# A nanobody against Mediator of RNA polymerase II transcription subunit 26

Target, from Obtectomera: MSNNAHELSNRLLNALDNNYNVVDMHTVNEIISVLERINITKELLETTRLGKHVNELRRKTTDPTLARRAKVLVKRWRDLVIPSVASPGHTGTMIN

Starting nanobody, numbered sequentially: EVQLVESGGGLVQAGGSLRLSCVASGIDFETVYQAWYRQPPGNERDWVATIIGGVIKYADSVKGRFTVSRDNAKNTLYLQMNSLEPEDTATYYCWDYDQFIWGQGTLVTVSS

Modelled complex:
Amino acid sequence: MSNNAHELSNRLLNALDNNYNVVDMHTVNEIISVLERINITKELLETTRLGKHVNELRRKTTDPTLARRAKVLVKRWRDLVIPSVASPGHTGTMIN
Amino acid sequence: EVQLVESGGGLVQAGGSLRLSCVASGIDFETVYQAWYRQPPGNERDWVATIIGGVIKYADSVKGRFTVSRDNAKNTLYLQMNSLEPEDTATYYCWDYDQFIWGQGTLVTVSS
């Protein structure tokens, strides 16, 4: 699982040029589709550059379909990494 | 391109105060989803505080002593730390939930 996240990140970058233009559309589509299906962990997002690279793809790509798919992924992953203790009511009324 | 840079750490005596800064560059200001974490020497990284869409939450261990604020014009997140204790000694990190990046950290050492 963890090695897959690093490998997916490297494969994604190798399928793009320095301006995030698609060099290998088949590989980009394959990688994005894998990312849409897997249950990536909070720990992998916090310790790898996968989230950063997908977010840079969202920001910089000129392909509107890829930008939209990347935006959905980034939002889902953001919700995963936000600590539950940051939510209202987590501490309840445990006073003392 | 997108970067978070913490500053303001240093050596302070117990009971003292420090203000940490986290300057963000290359980030759109639409929504701010950021946090402070800290890693004590030899220990795991612990959550300190978040700011999510204007709502600020704190870990129980820092409530009443630490305050988060933000200067939107400077794209800077602050952590005001008062009544510092030796257990607050740690490297303090800024995290962005939308960019999935950490800053490099700033060391705070609280001496007794």

All structures here were computed, and each effect on binding reflects a prediction of the interface rather than a measurement.

## Trial 1

The binder received G26V, Y33P and F100R, and predicted binding declined sharply, with no reliable placement on the target. Phe100, in CDR3, had rested against the target's helical residues Gly51, Val74, Trp77 and Arg78. Arginine probably suited this largely nonpolar patch poorly, though Tyr33, another partner of target Arg78, was lost too.

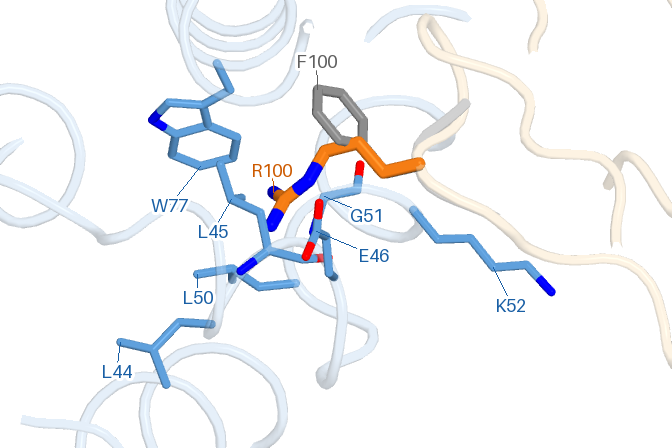
F100R overlaid on the earlier pose near target Gly51 and Trp77, with the old side chain gray, the new one orange and target residues blue. In every panel, a dashed line is a polar contact in that particular model; only those that persist from model to model count as bonds in the text.

## Trial 2

K57Q and D98E made predicted binding about the same and were not kept. As the binder shifted, CDR2 residue 57 only grazed target Val85 and Ala86. Glu98 lay against target Arg78 without the salt bridge Asp98 had formed.

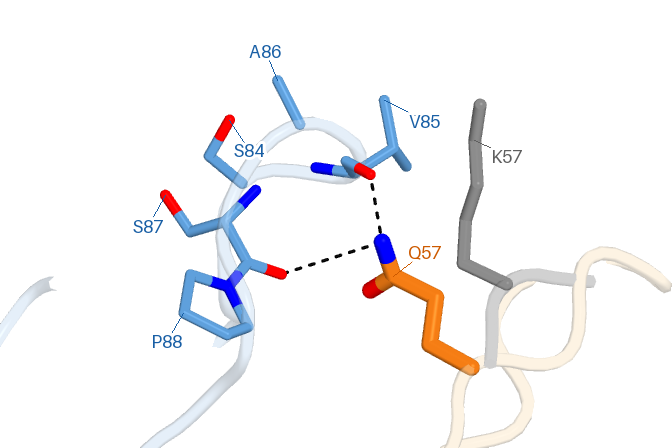
K57Q near target Val85 and Ala86.

## Trial 3

The K57Y/Y97A variant was judged roughly equivalent to the running best in predicted binding and was set aside. Alanine gave up Tyr97's contacts with target Val81, Ile82 and Pro83, but hydrogen-bonded through its backbone to Arg78. The binder resettled, bringing Tyr57 to target Thr93, and its Tyr37 and Trp95 to target Ile82, which perhaps compensated.

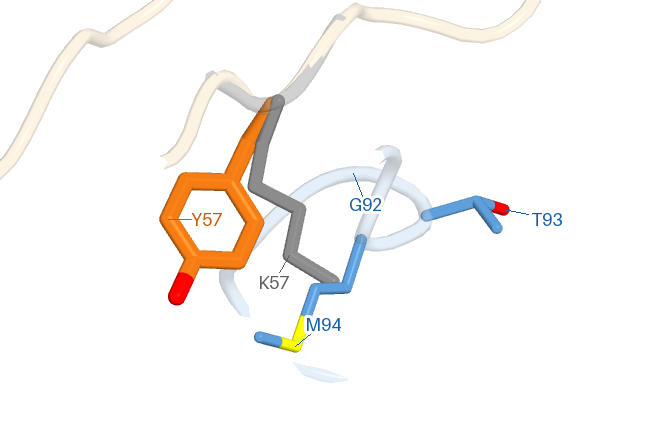
K57Y near target Thr93, with the old binder overlaid on the new pose.

## Trial 4

Y33M with Y97S greatly worsened predicted binding, leaving no dependable pose, and was discarded. Both binder tyrosines had lain against target Arg78. Since alanine had been tolerated at 97, losing both rings together may have been the difficulty.

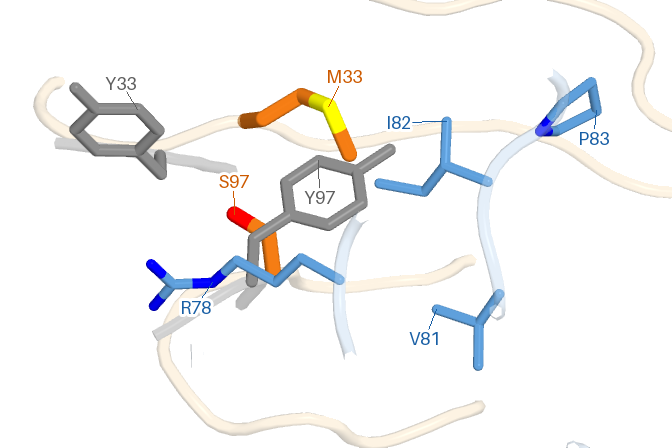
Y97S and Y33M near target Arg78, Val81, Ile82 and Pro83.

## Trial 5

The complex bearing G26S and F100Y was predicted to be far looser than with the running best, and its geometry was uncertain. Tyrosine's hydroxyl may have fitted badly in the nonpolar patch around target Trp77. Alternatively, CDR1 may have needed the flexibility of Gly26, which had brushed target Arg59.

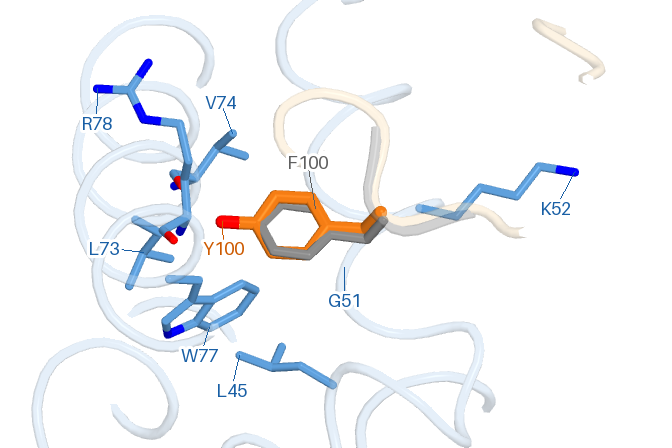
F100Y overlaid on the earlier pose near target Gly51, Val74 and Trp77.

## Trial 6

The computed verdict on G26E, Y97W and I101F was greatly reduced binding, without a credible pose. Tyr97 had met target Val81 through Pro83, and Ile101 target Lys52. Larger side chains may have crowded these sites, but the Gly26 replacement could equally have been responsible.

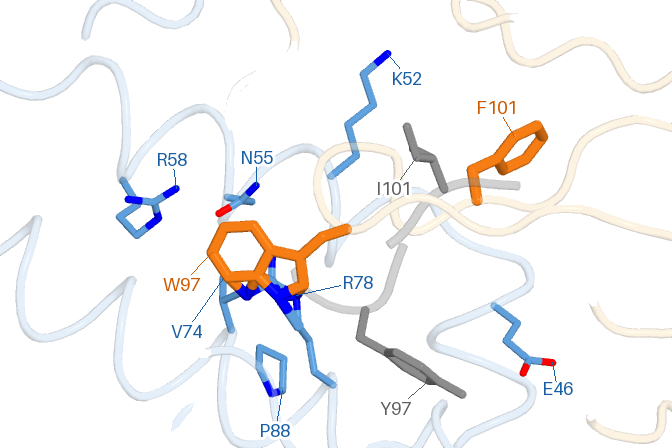
Y97W and I101F with target residues including Lys52 and Arg78.

## Trial 7

Y33H, Y97K and F100R were introduced together, and predicted binding fell steeply. No trustworthy complex emerged. All three original rings had touched target Arg78, and placing lysine and arginine near it plausibly traded packing for repulsion.

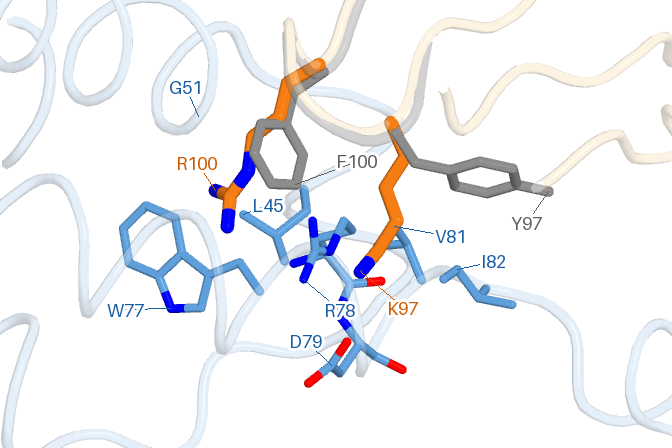
F100R and Y97K overlaid on the earlier pose near target Trp77, Arg78 and Ile82.

## Trial 8

F100L and I101L made predicted binding much weaker and the placement unreliable. Both positions stayed hydrophobic, suggesting that shape mattered too: leucine reproduces neither the flat ring that had met target Trp77 nor the branching of the isoleucine beside target Lys52.

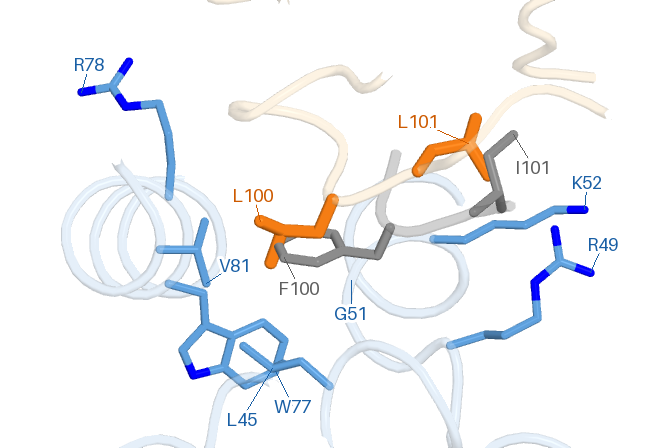
F100L and I101L near target Lys52, Trp77 and Arg78.

## Trial 9

The D28T/D98E variant was predicted to bind far better and became the running best. The longer Glu98 both lay along target Arg78 and formed a salt bridge with it, while binder Tyr33 gained a hydrogen bond to the same arginine. CDR1 residue 28 had no lasting target contact before or after. Because D98E had brought no gain alongside K57Q, it could not take sole credit.

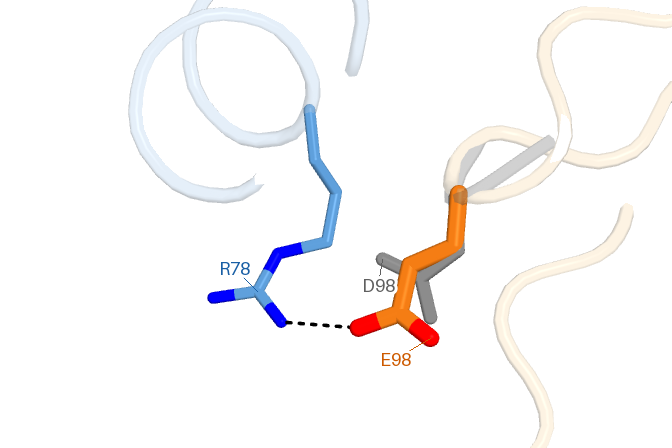
D98E beside target Arg78.

## Trial 10

Y33K with I52T markedly worsened predicted binding, and the pose could not be trusted. Lysine put a positive charge where Tyr33 had hydrogen-bonded to target Arg78. Threonine offered less nonpolar surface than Ile52, in CDR2, had presented to target Ile82. Either could have hurt.

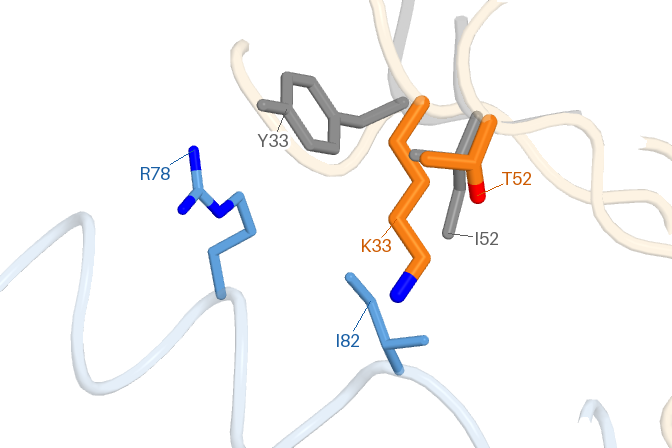
Y33K and I52T overlaid on the earlier pose near target Arg78 and Ile82.

## Trial 11

With W95L, Y97D and E98K, the complex was expected to be much looser and had no convincing arrangement. Lysine reversed the charge that had paired with target Arg78, and aspartate replaced a ring facing nonpolar target Val81, Ile82 and Pro83. Trp95, which had rested on target Glu46, was also gone.

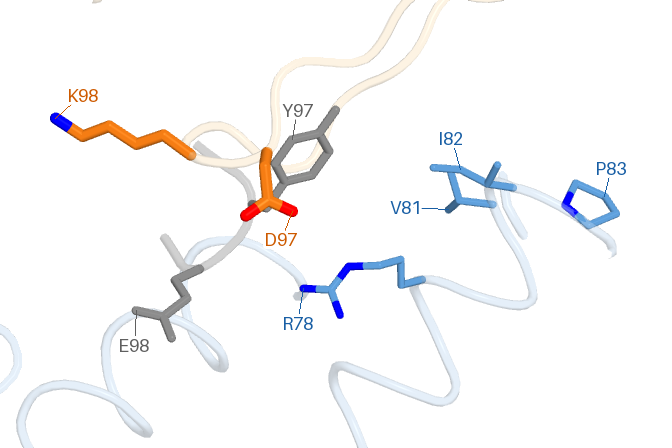
Y97D and E98K near target Arg78, Val81, Ile82 and Pro83.

## Trial 12

For Y33F and F100A, the prediction was much poorer binding, with the binder's position unresolved. Phenylalanine lacked the hydroxyl that presumably bonded to target Arg78, and alanine was probably too small to cover the patch around target Trp77 and Val81.

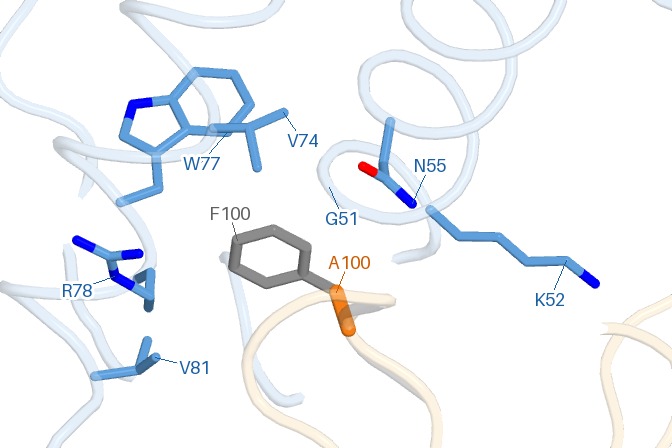
F100A overlaid on the earlier pose near target Trp77, Arg78 and Val81.

## Trial 13

The binder was given K57R, Y97V and Q99N, and predicted binding dropped heavily, yielding no reliable pose. Asparagine may have been too short to keep Gln99's hydrogen bond to target Asn55, and valine too small to span Val81 through Pro83. Arginine preserved the charge beside target Ala86, but its effect could not be separated.

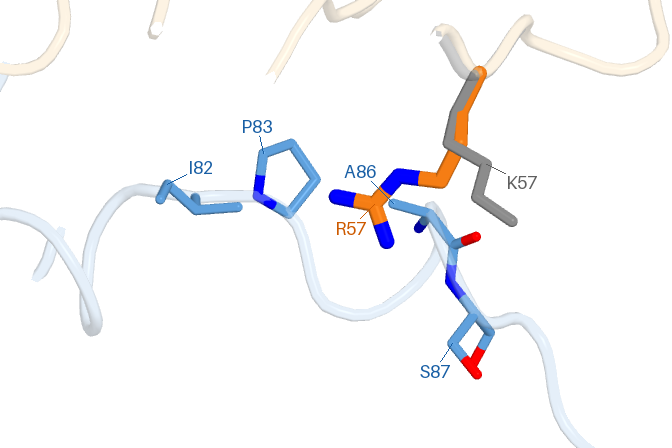
K57R overlaid on the earlier pose near target Pro83 and Ala86.

## Trial 14

Y33F, T50L and I101F made modelled binding much weaker and were dropped. In a shifted pose, Phe33 touched target Arg78 and Ile82, Leu50 met Pro83, and Phe101 stayed against Lys52. Residue 33's hydrogen bond to target Arg78 disappeared, a possible cause, although new hydrogen bonds elsewhere left the contacts an incomplete explanation.

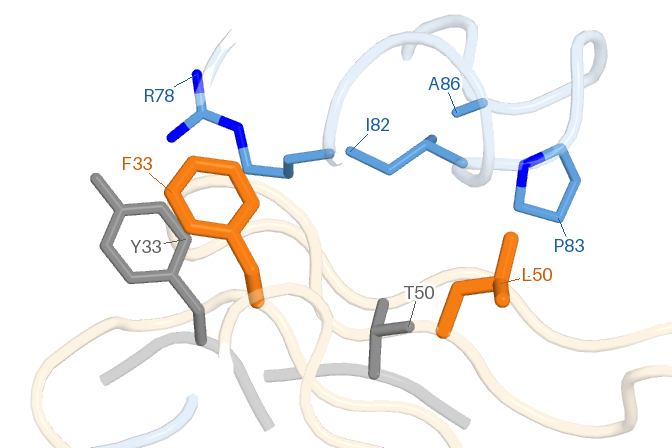
Y33F and T50L near target Arg78, Ile82 and Pro83.

## Trial 15

The G53K/I56L/Q99W variant was judged better in predicted binding and became the running best. Trp99 exchanged glutamine's hydrogen bond to target Asn55 for broad contact with helical Asn55, Glu56 and Arg59. The binder moved, so that Glu98's backbone bonded to Asn55 and Phe100 reached target Leu45, while its Trp47 and Lys57 lost contacts around target Pro83 through Ala86.

Neither mutated CDR2 position held a steady target contact before or after. Tryptophan's large face was therefore the likeliest contributor, though it was never tested alone.

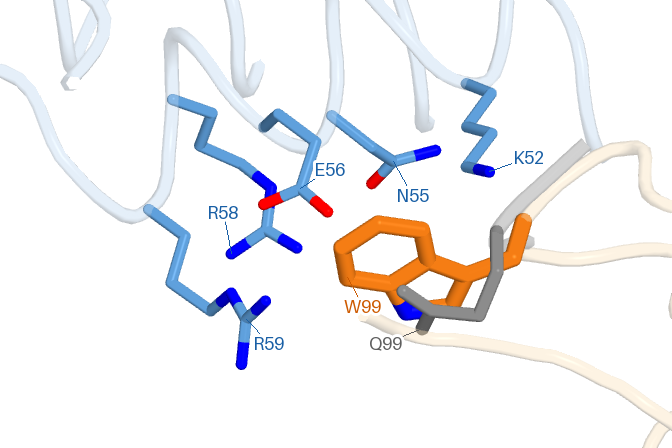
Q99W near target Asn55, Glu56 and Arg59.

## Trial 16

F29G with V32E improved predicted binding, and both were carried forward. Neither CDR1 position touched the target consistently in either design, but the binder settled differently and framework Trp47 regained target Pro83. An indirect effect on loop shape was possible; the contacts did not establish one.

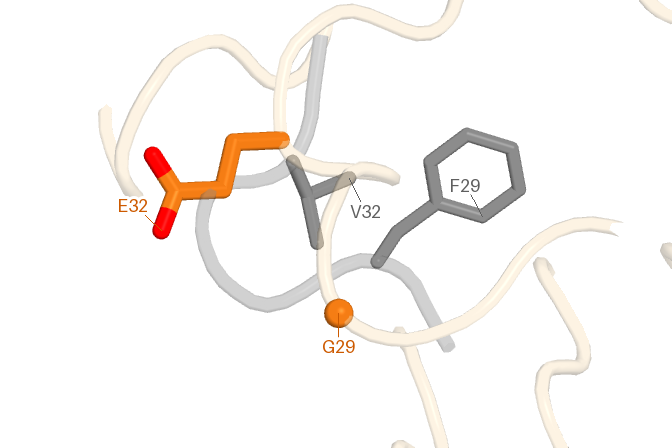
F29G and V32E, with no target residue close enough to be drawn.

## Trial 17

The complex carrying E98G and F100I was predicted to be far looser, so the running best stood. Gly98 retained the backbone hydrogen bond to target Asn55 but lost the salt bridge and packing with Arg78. Ile100 touched target Leu45, Gly51 and Trp77, but no longer Arg78 or Val81. Withdrawing both side chains from Arg78 probably accounted for much of the decline.

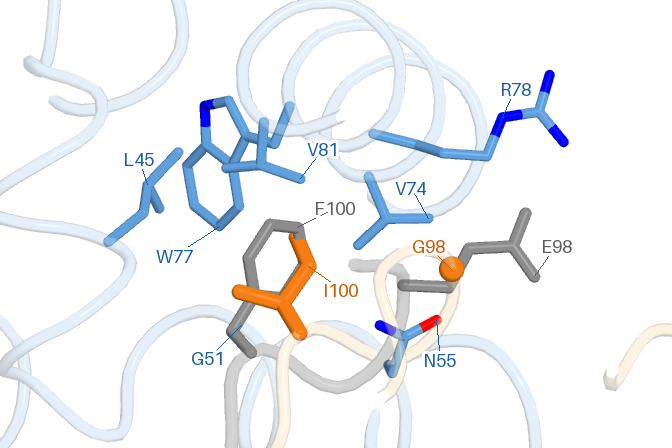
F100I and E98G near target Asn55, Trp77 and Arg78.

## Trial 18

The predicted verdict on G26E, E30L and Y33G was strongly reduced binding, and they were not retained. In an altered pose, Glu26 replaced glycine's backbone hydrogen bond to target Arg59 with a salt bridge, but also approached the like charge of target Glu56. Gly33 lost tyrosine's hold on target Arg78 and Ile82, while residue 30 still had no stable contact. The losses apparently outweighed the new ion pair.

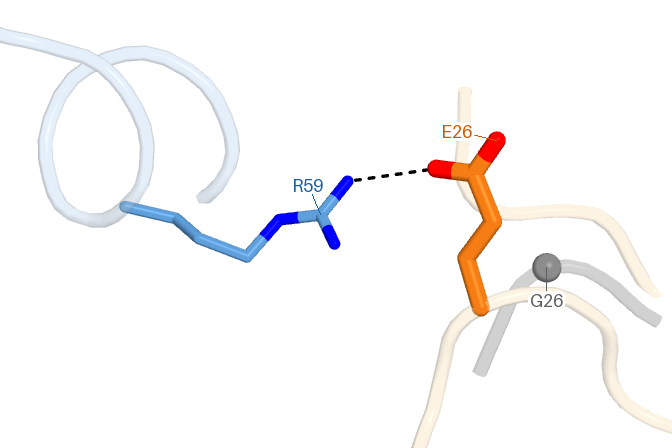
G26E beside target Arg59.

## Trial 19

K57H, Y97L and F100H were made together, and predicted binding declined greatly, with no dependable pose. Histidine is smaller and more polar than Phe100, and likely a poorer partner for target Trp77 and Val81. The residues that had met target Ala86 and Val81 through Pro83 changed too, so the cause remained uncertain.

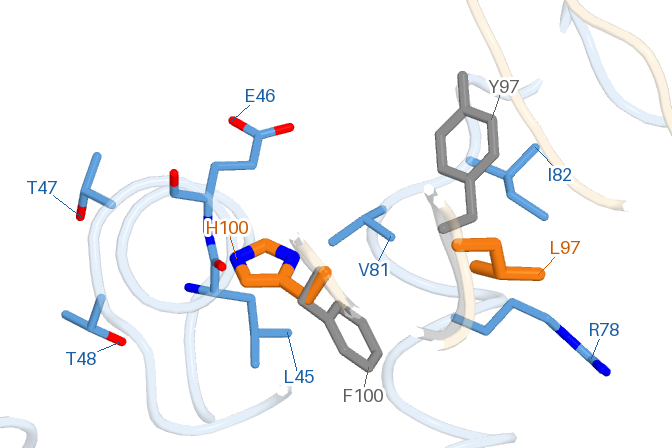
F100H and Y97L overlaid on the earlier pose near target Leu45, Arg78, Val81 and Ile82.

## The final design

The best design came from trial 16 and carried D28T, F29G, V32E, G53K, I56L, D98E and Q99W. Its interface was modelled with confidence, and it was predicted to bind far better than the starting nanobody.

Final sequence: EVQLVESGGGLVQAGGSLRLSCVASGITGETEYQAWYRQPPGNERDWVATIIKGVLKYADSVKGRFTVSRDNAKNTLYLQMNSLEPEDTATYYCWDYEWFIWGQGTLVTVSS

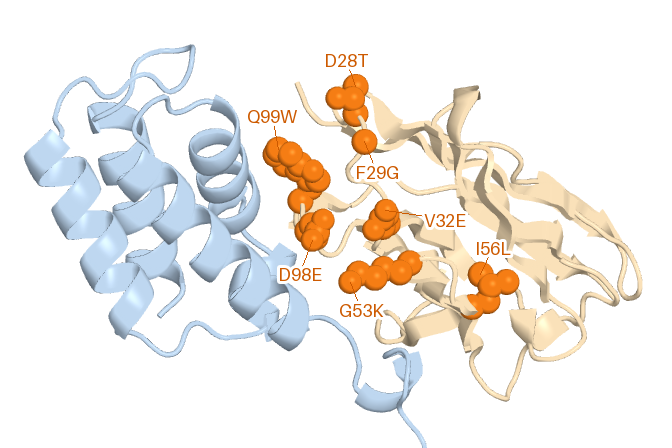
The final complex, with the target pale blue, the binder pale orange and side chains that differ from the start as orange spheres.

## What the target wants

The predictions favored surrounding target Arg78 with complementary binder side chains: tyrosine at 33 for packing and a hydrogen bond, glutamate at 98 for a salt bridge, and phenylalanine at 100, which also covered target Gly51, Trp77 and Val81. Every variant that replaced Tyr33 or Phe100 fared far worse, although each carried other mutations.

Around this core, they favored a broad aromatic at binder position 99 against target Asn55, Glu56 and Arg59, and glycine at 26, whose backbone bonded to Arg59. The target's nonpolar stretch from Val81 to Ala86 was met chiefly by binder Trp47, Ile52 and Tyr97, though alanine at 97 was tolerated once and position 57 allowed some variation. Binder Trp95 and Trp102 engaged target Glu46, while Ile101 and Glu1 met target Lys52.

The predictions argued against positive charge near target Arg78, against smaller or more polar replacements for binder Phe100, and against giving up Tyr33's ring or hydroxyl.